Researcher: The target is a VapC family toxin of a type II toxin-antitoxin system, from Xanthobacteraceae: MTGFLLDTNVISELTRPDRNPRVVAFLDALEDGYVSVVTLHELAFGLERLQDGARRRALTEAVERFLALYSDRILSVHTPEAKAAAVLRAAQAQRGRGLHLADSLIAATALVHGLTLATRNTADFTGLGVALHDSFQA

The starting design is an 88-residue minibinder: MSEKAVRKLRRILLRVALSPDPEAEIRKIARELGFDPAEAERLKEMVRIILEEASQGGIGSRELADLVEEFFKNPDFAEVMEKIVRSQ

The predicted pose of the binder on its target:
């Protein structure tokens, strides 16, 4: 299998007690996985919004363990990613569709690195030229 | 051989790391692998060692490969490592 860029919703699904078994099976078969620095931002932002308590602490620990294990697989945003994201956003705007900056940067990262984007929301990325994998379906 | 072991161990580590209850996830993985209680305890100890190393500034692919080599050389872990490699 080629390399995958794991979207935020795939990572967050694994932190749920009722996580989708298809996502677990996908990760059990995964050979090469990467995460965008933008996903790191989204995970950290989501944790900062939670009420203090046992749930927030447990999720923070889970994310920290994950990042420690993936320390050499976090992909940054550089000039090629920024330019590709701009092209994607402009193309979607010409079609009358909004594409959020975060999604455009994640898709651009997958394109620049030749990775398949693993996500629940494949419809949000249809037509962008990014190879897609819906980890939540068979 | 070592690359296959690293990949399979990394998949186990990912499930454990992201789980809301890591010890329960280790027990589930041990059952899936057909481990007896002693083997399950060895798996738990291996995961603890790796996560402790990772907590000291992260662990990349090279460091994980080094630990896998150490596990194969250690009689306490070698048989468990072989079973992990043979698993589907």
């Amino acid at each position: 299998m080629t390399g995958f860029l794991l979207d935020t919703n795939v990572i967050s699904e694994l932190t749920r007690p009722d996580r989708n078994p298809r996502v677990v099976a996908f990760l059990d078969a995964l050979e090469d996985g990467y995460v965008s620095v933008v996903t790191l931002h989204e995970l950290a932002f989501g944790l900062e919004r939670l009420q203090d308590g046992a749930r927030r602490r447990a999720l923070t620990e889970a994310v920290e363990r994950f990042l420690a294990l993936y320390s050499d697989r976090i992909l940054s945003v550089h000039t090629p990613e920024a330019k590709a994201a701009a092209v994607l956003r402009a193309a979607q705007a010409q079609r009358g569709r909004g594409l959020h900056l975060a999604d455009s940067l994640i898709a651009a990262t997958a394109l620049v690195h030749g990775l398949t984007l693993a996500t629940r929301n494949t419809a949000d990325f249809t037509g962008l030229g990014v190879a897609l994998h819906d980890s939540f379906q068979a | 051989m070592s690359e296959k072991a690293v990949r399979k161990l990394r998949r186990i580590l990912l499930r454990v790391a992201l789980s809301p209850d890591p010890e329960a996830e280790i027990r589930k993985i041990a059952r899936e692998l057909g481990f007896d209680p002693a083997e399950a305890e060895r798996l738990k100890e291996m995961v603890r060692i790796i996560l402790e190393e990772a907590s000291q500034g992260g662990i990349g692919s090279r460091e994980l490969a080094d630990l896998v080599e150490e596990f194969f050389k250690n009689p306490d872990f070698a048989e468990v490592m072989e079973k992990i490699v043979r698993s589907q």

Where do they meet?

Modeller: The binder's first helix lies against a hydrophobic patch formed by target I11, L14, L27, F66, L69 and Y70, bordered by R19, D28 and R65. Its third helix and the following loop meet target R65 through D72. All structures and effects of edits here are computed, not measured.

Researcher: What does R11N/E69R do?

Modeller: It is predicted to bind better and becomes the incumbent. In helix 1, binder R11 hydrogen-bonds to the backbone of target D28 and L30. N11 keeps those bonds and adds the backbone of L27, though binder R10 loses its bond to target L69. A short amide plausibly suits this exposed backbone. Binder position 69, in helix 4, makes no lasting contact either way, but neither edit is tested alone.

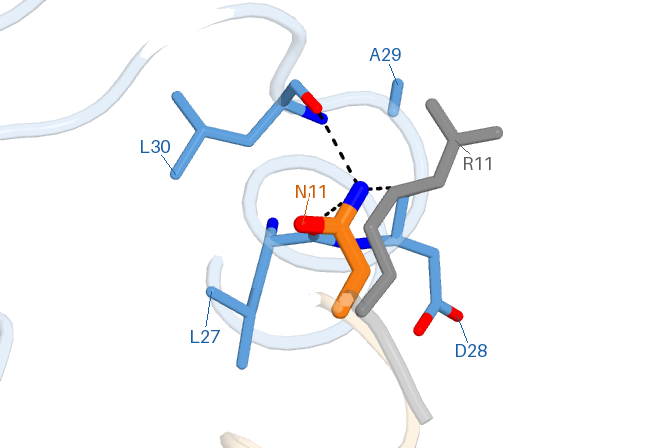
R11N beside target L27, D28, A29 and L30, with the old side chain gray, the new one orange and target residues blue. In every panel, a dashed line is a polar contact in that particular model; the text counts only contacts that most of the models share.

Researcher: And L18R/A54N?

Modeller: Predicted binding is greatly reduced, with no reliable placement of the binder. Binder L18, in helix 1, normally nestles among target I11, L14, T15 and F66, while A54 in helix 3 only grazes the target. Burying a charge at 18 is a likely cost, although the asparagine may contribute.

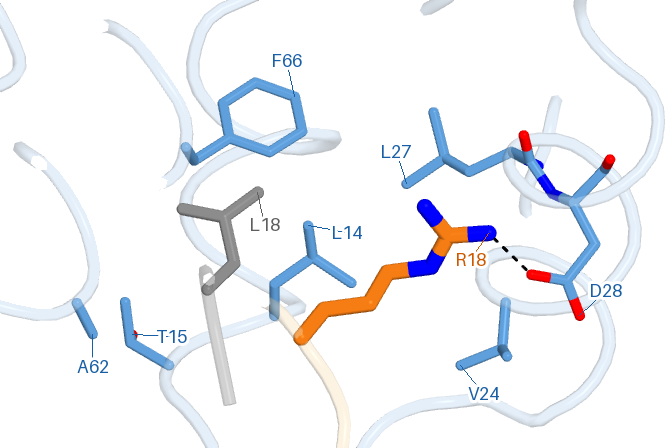
L18R with nearby target residues, including L14, T15 and F66.

Researcher: What about L14R/I59V?

Modeller: Predicted affinity is much lower. Binder L14, in helix 1, rests against target L27, F66 and Y70. Arginine gains a salt bridge to target D28 but loses Y70, and binder N11 loses bonds to the target backbone. In the loop, binder V59 keeps its backbone bond to target A68 but gives up contact with L69. The salt bridge apparently cannot repay these losses.

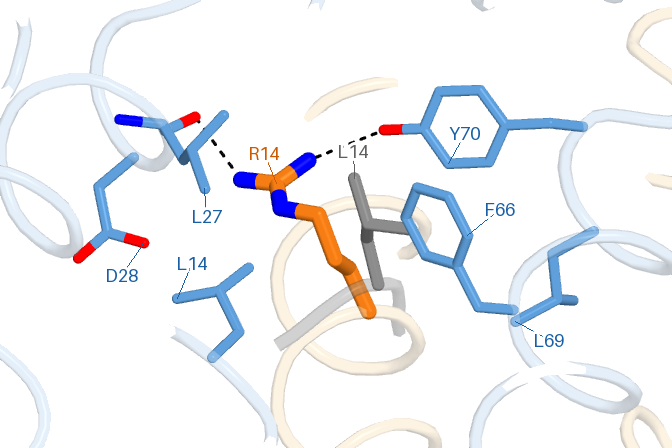
L14R with target residues including L27, D28, F66 and Y70.

Researcher: How does R15Q fare?

Modeller: It is predicted to be deleterious. Binder R15, in helix 1, lays its stem along target V24 and L27 and pairs its charge with D28. Glutamine loses all this, leaving a backbone hydrogen bond with target R19. Length and positive charge both seem useful here.

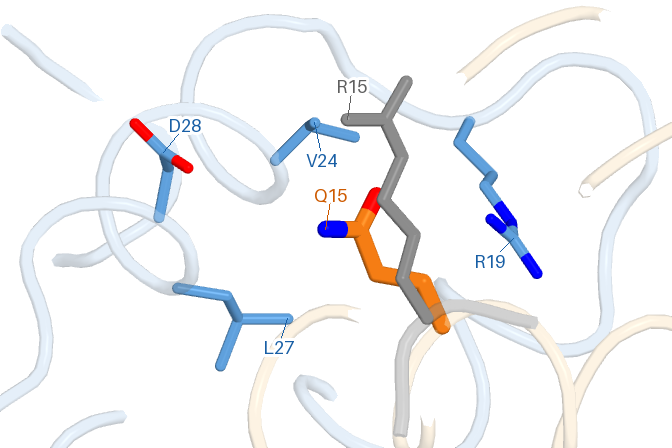
R15Q with target R19, V24, L27 and D28.

Researcher: And I59L?

Modeller: Predicted binding is essentially unchanged, so the incumbent stays. Leucine loses isoleucine's contact with target L69 but preserves the backbone bond to A68, suggesting that this side-chain contact is dispensable.

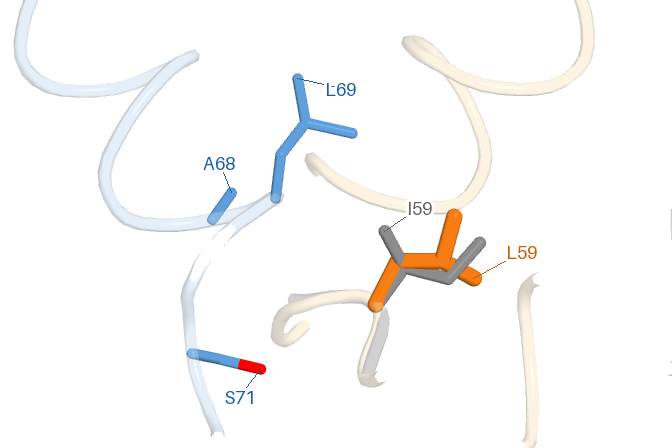
I59L with target A68, L69 and S71.

Researcher: What happens with L14K?

Modeller: It is predicted to bind much worse. Lysine trades leucine's contacts with target L27, F66 and Y70 for a hydrogen bond to the L27 backbone, and binder N11 again loses bonds. This edit stands alone, supporting the inference that the patch disfavors a charged side chain.

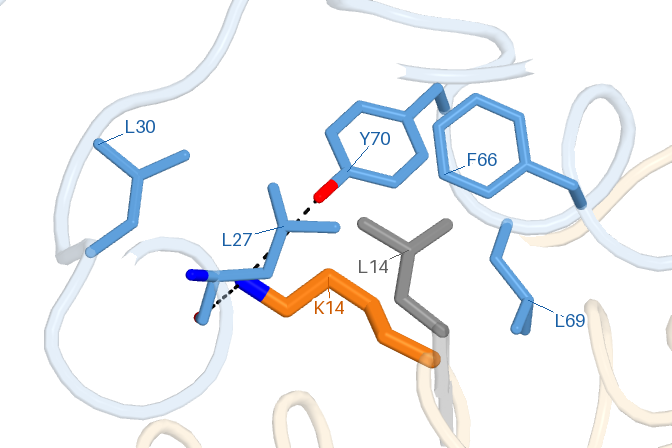
L14K with target residues including L27, F66 and Y70.

Researcher: What of A54G/I59A?

Modeller: Predicted affinity is lower. Binder position 54 still only brushes the target, but A59 loses both the backbone bond to target A68 and the contact with L69. Binder S61 also loses its backbone bond with target D72. The loop seems to come loose, though either edit could be responsible.

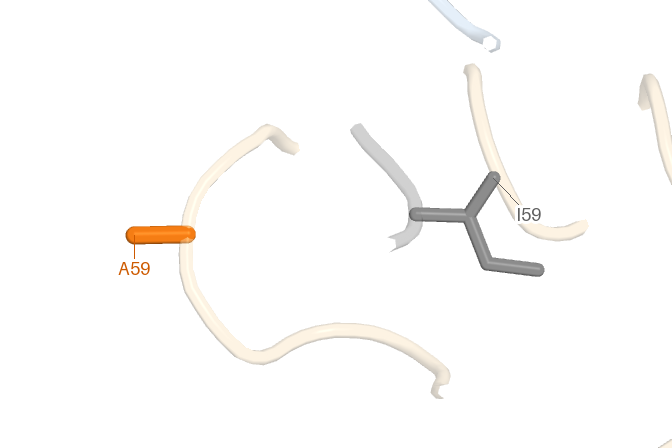
I59A, with the old binder laid onto the new pose and no target residue near enough to draw.

Researcher: And L18F/A54L?

Modeller: This variant is predicted to bind worse. Binder F18 keeps leucine's partners and adds target A62 and V63, while L54 settles against target A68. However, binder L51 loses target L69, and binder P20 loses target R16. The added bulk may displace neighboring contacts.

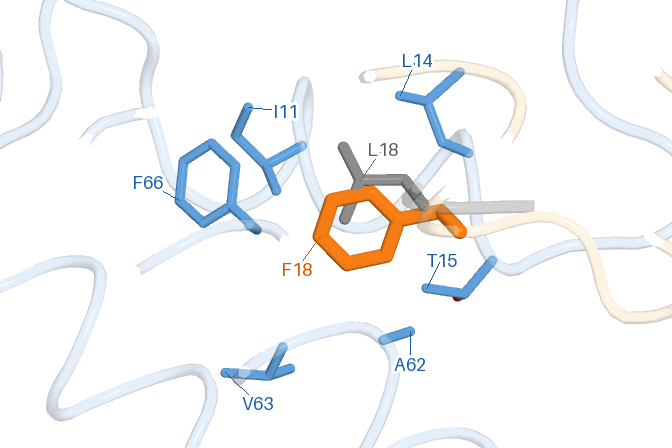
L18F with target I11, L14, T15, A62, V63 and F66.

Researcher: What does L14F/L18Y give?

Modeller: Predicted binding is sharply reduced. Both rings reach additional target residues: L6 and L14 from binder F14, and L43 and V63 from binder Y18. Meanwhile, binder L13 loses target L69. The contacts do not explain so large a drop, though crowding or burial of the tyrosine hydroxyl might.

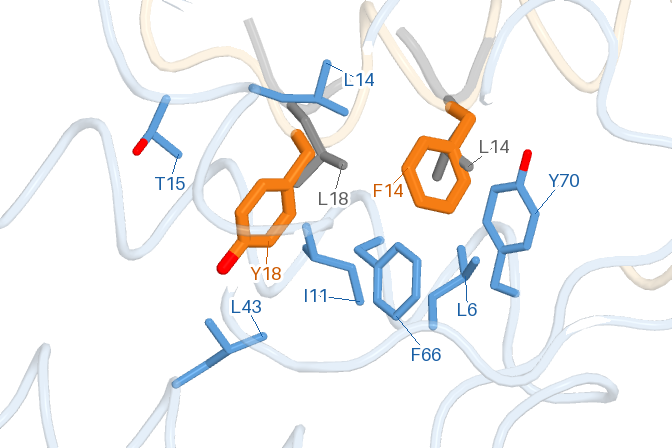
L18Y and L14F with target residues including L6, L14, L43, F66 and Y70.

Researcher: And L18N?

Modeller: It is predicted to be strongly deleterious, and the binder has no dependable position. Asparagine is near leucine's size but polar, so the pocket around target I11, L14 and F66 probably needs a hydrophobic occupant.

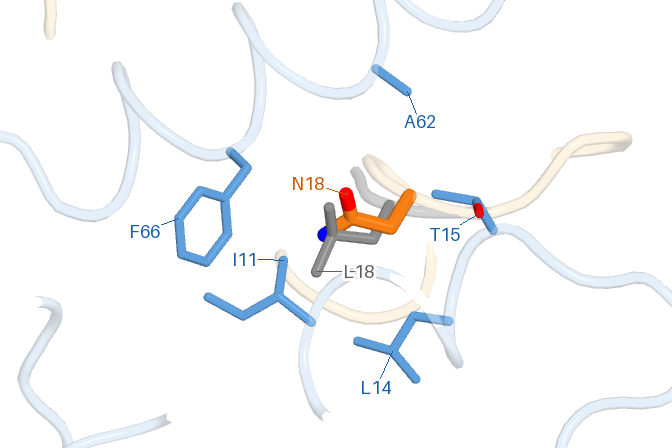
L18N with target I11, L14, T15, A62 and F66.

Researcher: How about E25F/A54L?

Modeller: Predicted affinity is far lower, again without a trustworthy arrangement. Binder E25, in helix 2, forms a salt bridge with target R19 that phenylalanine cannot make. That loss may matter, but leucine also adds bulk at 54, so the cause is unresolved.

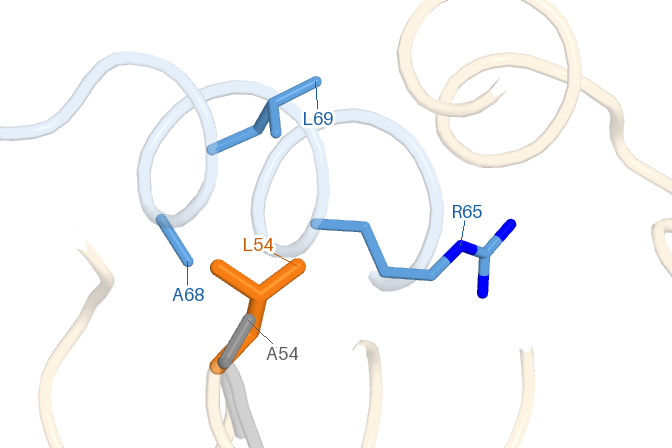
A54L with target R65, A68 and L69.

Researcher: And L13I/A54V?

Modeller: It is predicted to bind worse. Binder position 13, in helix 1, still touches target L69, and V54 now leans on target A68, but binder L51 loses L69. Both new side chains are beta-branched, which helices tend to disfavor, and either could shift the fit.

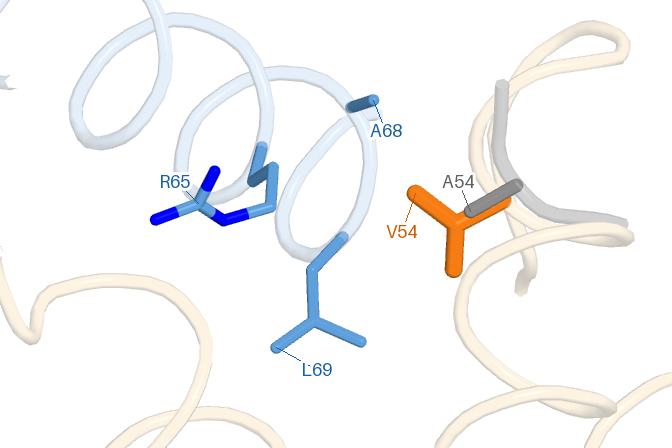
A54V with target R65, A68 and L69.

Researcher: What does R15N/S61N do?

Modeller: Predicted binding is reduced. Binder N15 hydrogen-bonds to target R19 and D28, but gives up the salt bridge and the contacts with V24 and L27. In helix 4, binder N61 keeps the backbone bond with target D72 and loses serine's side-chain bond. The result agrees with R15Q, although either edit may contribute.

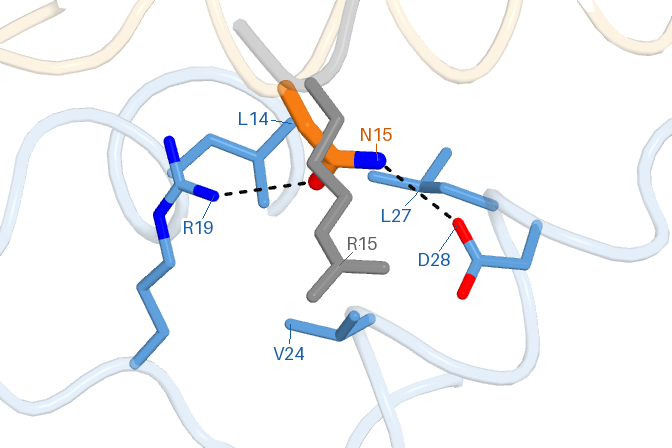
R15N with target residues including R19, V24, L27 and D28.

Researcher: What about M1S/L14V?

Modeller: It is predicted to bind much better and becomes the incumbent. Binder V14 retains target L27, F66 and Y70 and adds L69, which binder L51 relinquishes. A compact hydrophobic side chain may let helix 1 seat more comfortably. Binder position 1 has no persistent contact before or after, so valine is the likelier cause, though it is not isolated.

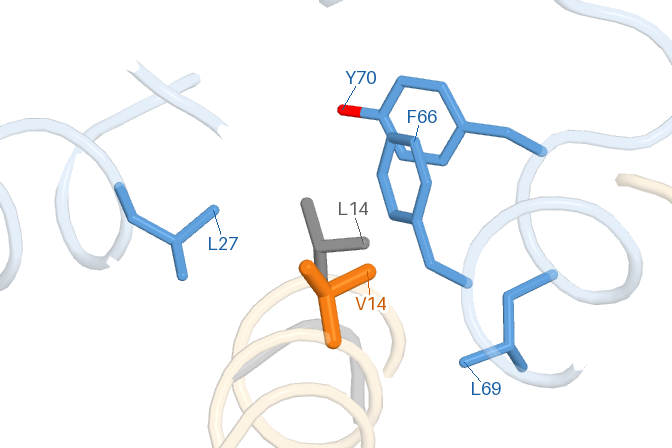
L14V with target L27, F66, L69 and Y70.

Researcher: And G58P/I59A?

Modeller: The pair is predicted to be neutral, so the incumbent stays. Binder loop position 58 only skims target A68 and S71, as glycine or proline. This time binder A59 keeps both the backbone bond to target A68 and the contact with L69, so alanine need not detach the loop.

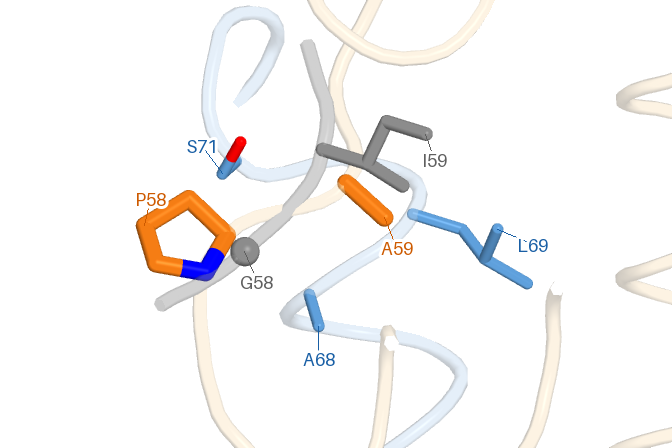
I59A and G58P with target A68, L69 and S71.

Researcher: What about G58P alone?

Modeller: Predicted affinity is higher, and it becomes the incumbent. Proline itself still hardly meets the target, but binder L51 and A54 gain contacts with target R65, and binder L18 reaches target A62. Proline may stiffen the loop in a useful shape. The comparison also implies that I59A cancels this benefit.

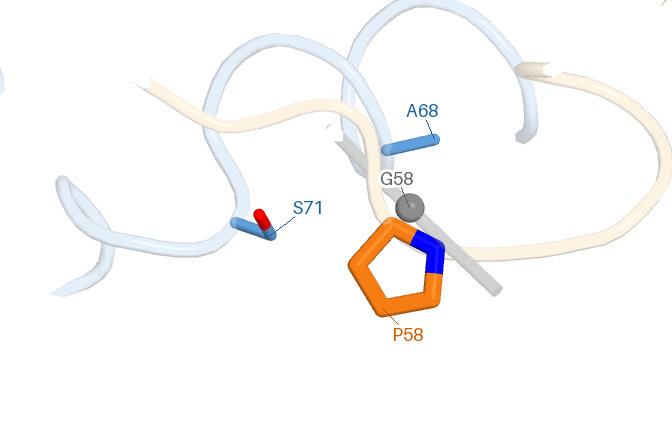
G58P with target A68 and S71.

Researcher: And R7K/L18G?

Modeller: Predicted binding is greatly reduced. In helix 1, binder K7 keeps arginine's contact with target E31 and adds a salt bridge to D32. Glycine, however, all but empties the pocket that binder L18 fills, and binder V14 and R15 both lose target L27. The vacancy is the likelier cause, given the other results at 18.

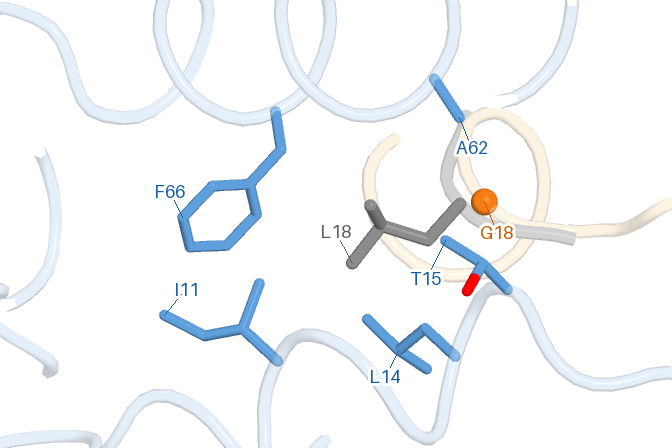
L18G with target I11, L14, T15, A62 and F66.

Researcher: Which design is best overall?

Modeller: The one carrying M1S/R11N/L14V/G58P/E69R, which is predicted to bind far better than the start, with a confidently modelled interface: SSEKAVRKLRNILVRVALSPDPEAEIRKIARELGFDPAEAERLKEMVRIILEEASQGPIGSRELADLVREFFKNPDFAEVMEKIVRSQ

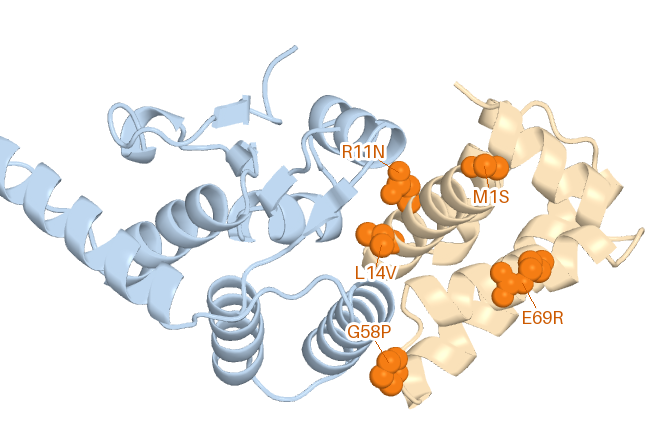
The whole final complex, with the target pale blue, the binder pale orange and side chains that differ from the start as orange spheres.

Researcher: What does this target want from a binder?

Modeller: The predictions favor modestly sized hydrophobic side chains on helix 1: valine at binder 14 against target L27, F66, L69 and Y70, and leucine at binder 18 among target I11, L14, T15 and F66. Variants with charged or aromatic residues at either position, or asparagine or glycine at 18, are all predicted to bind worse.

Around that core, they favor arginine at binder 15, spanning target V24 and L27 to reach D28. The best design also has binder N11 bonding to the target backbone, and binder E25 and S61 pairing with target R19 and D72, though these are never tested singly. In the loop, the predictions favor proline at binder 58 and isoleucine at 59, whose backbone bonds to target A68. Binder 54 appears safest as alanine, although it only changes alongside other edits. Extra bulk or polar bonds that cost the hydrophobic fit are best avoided.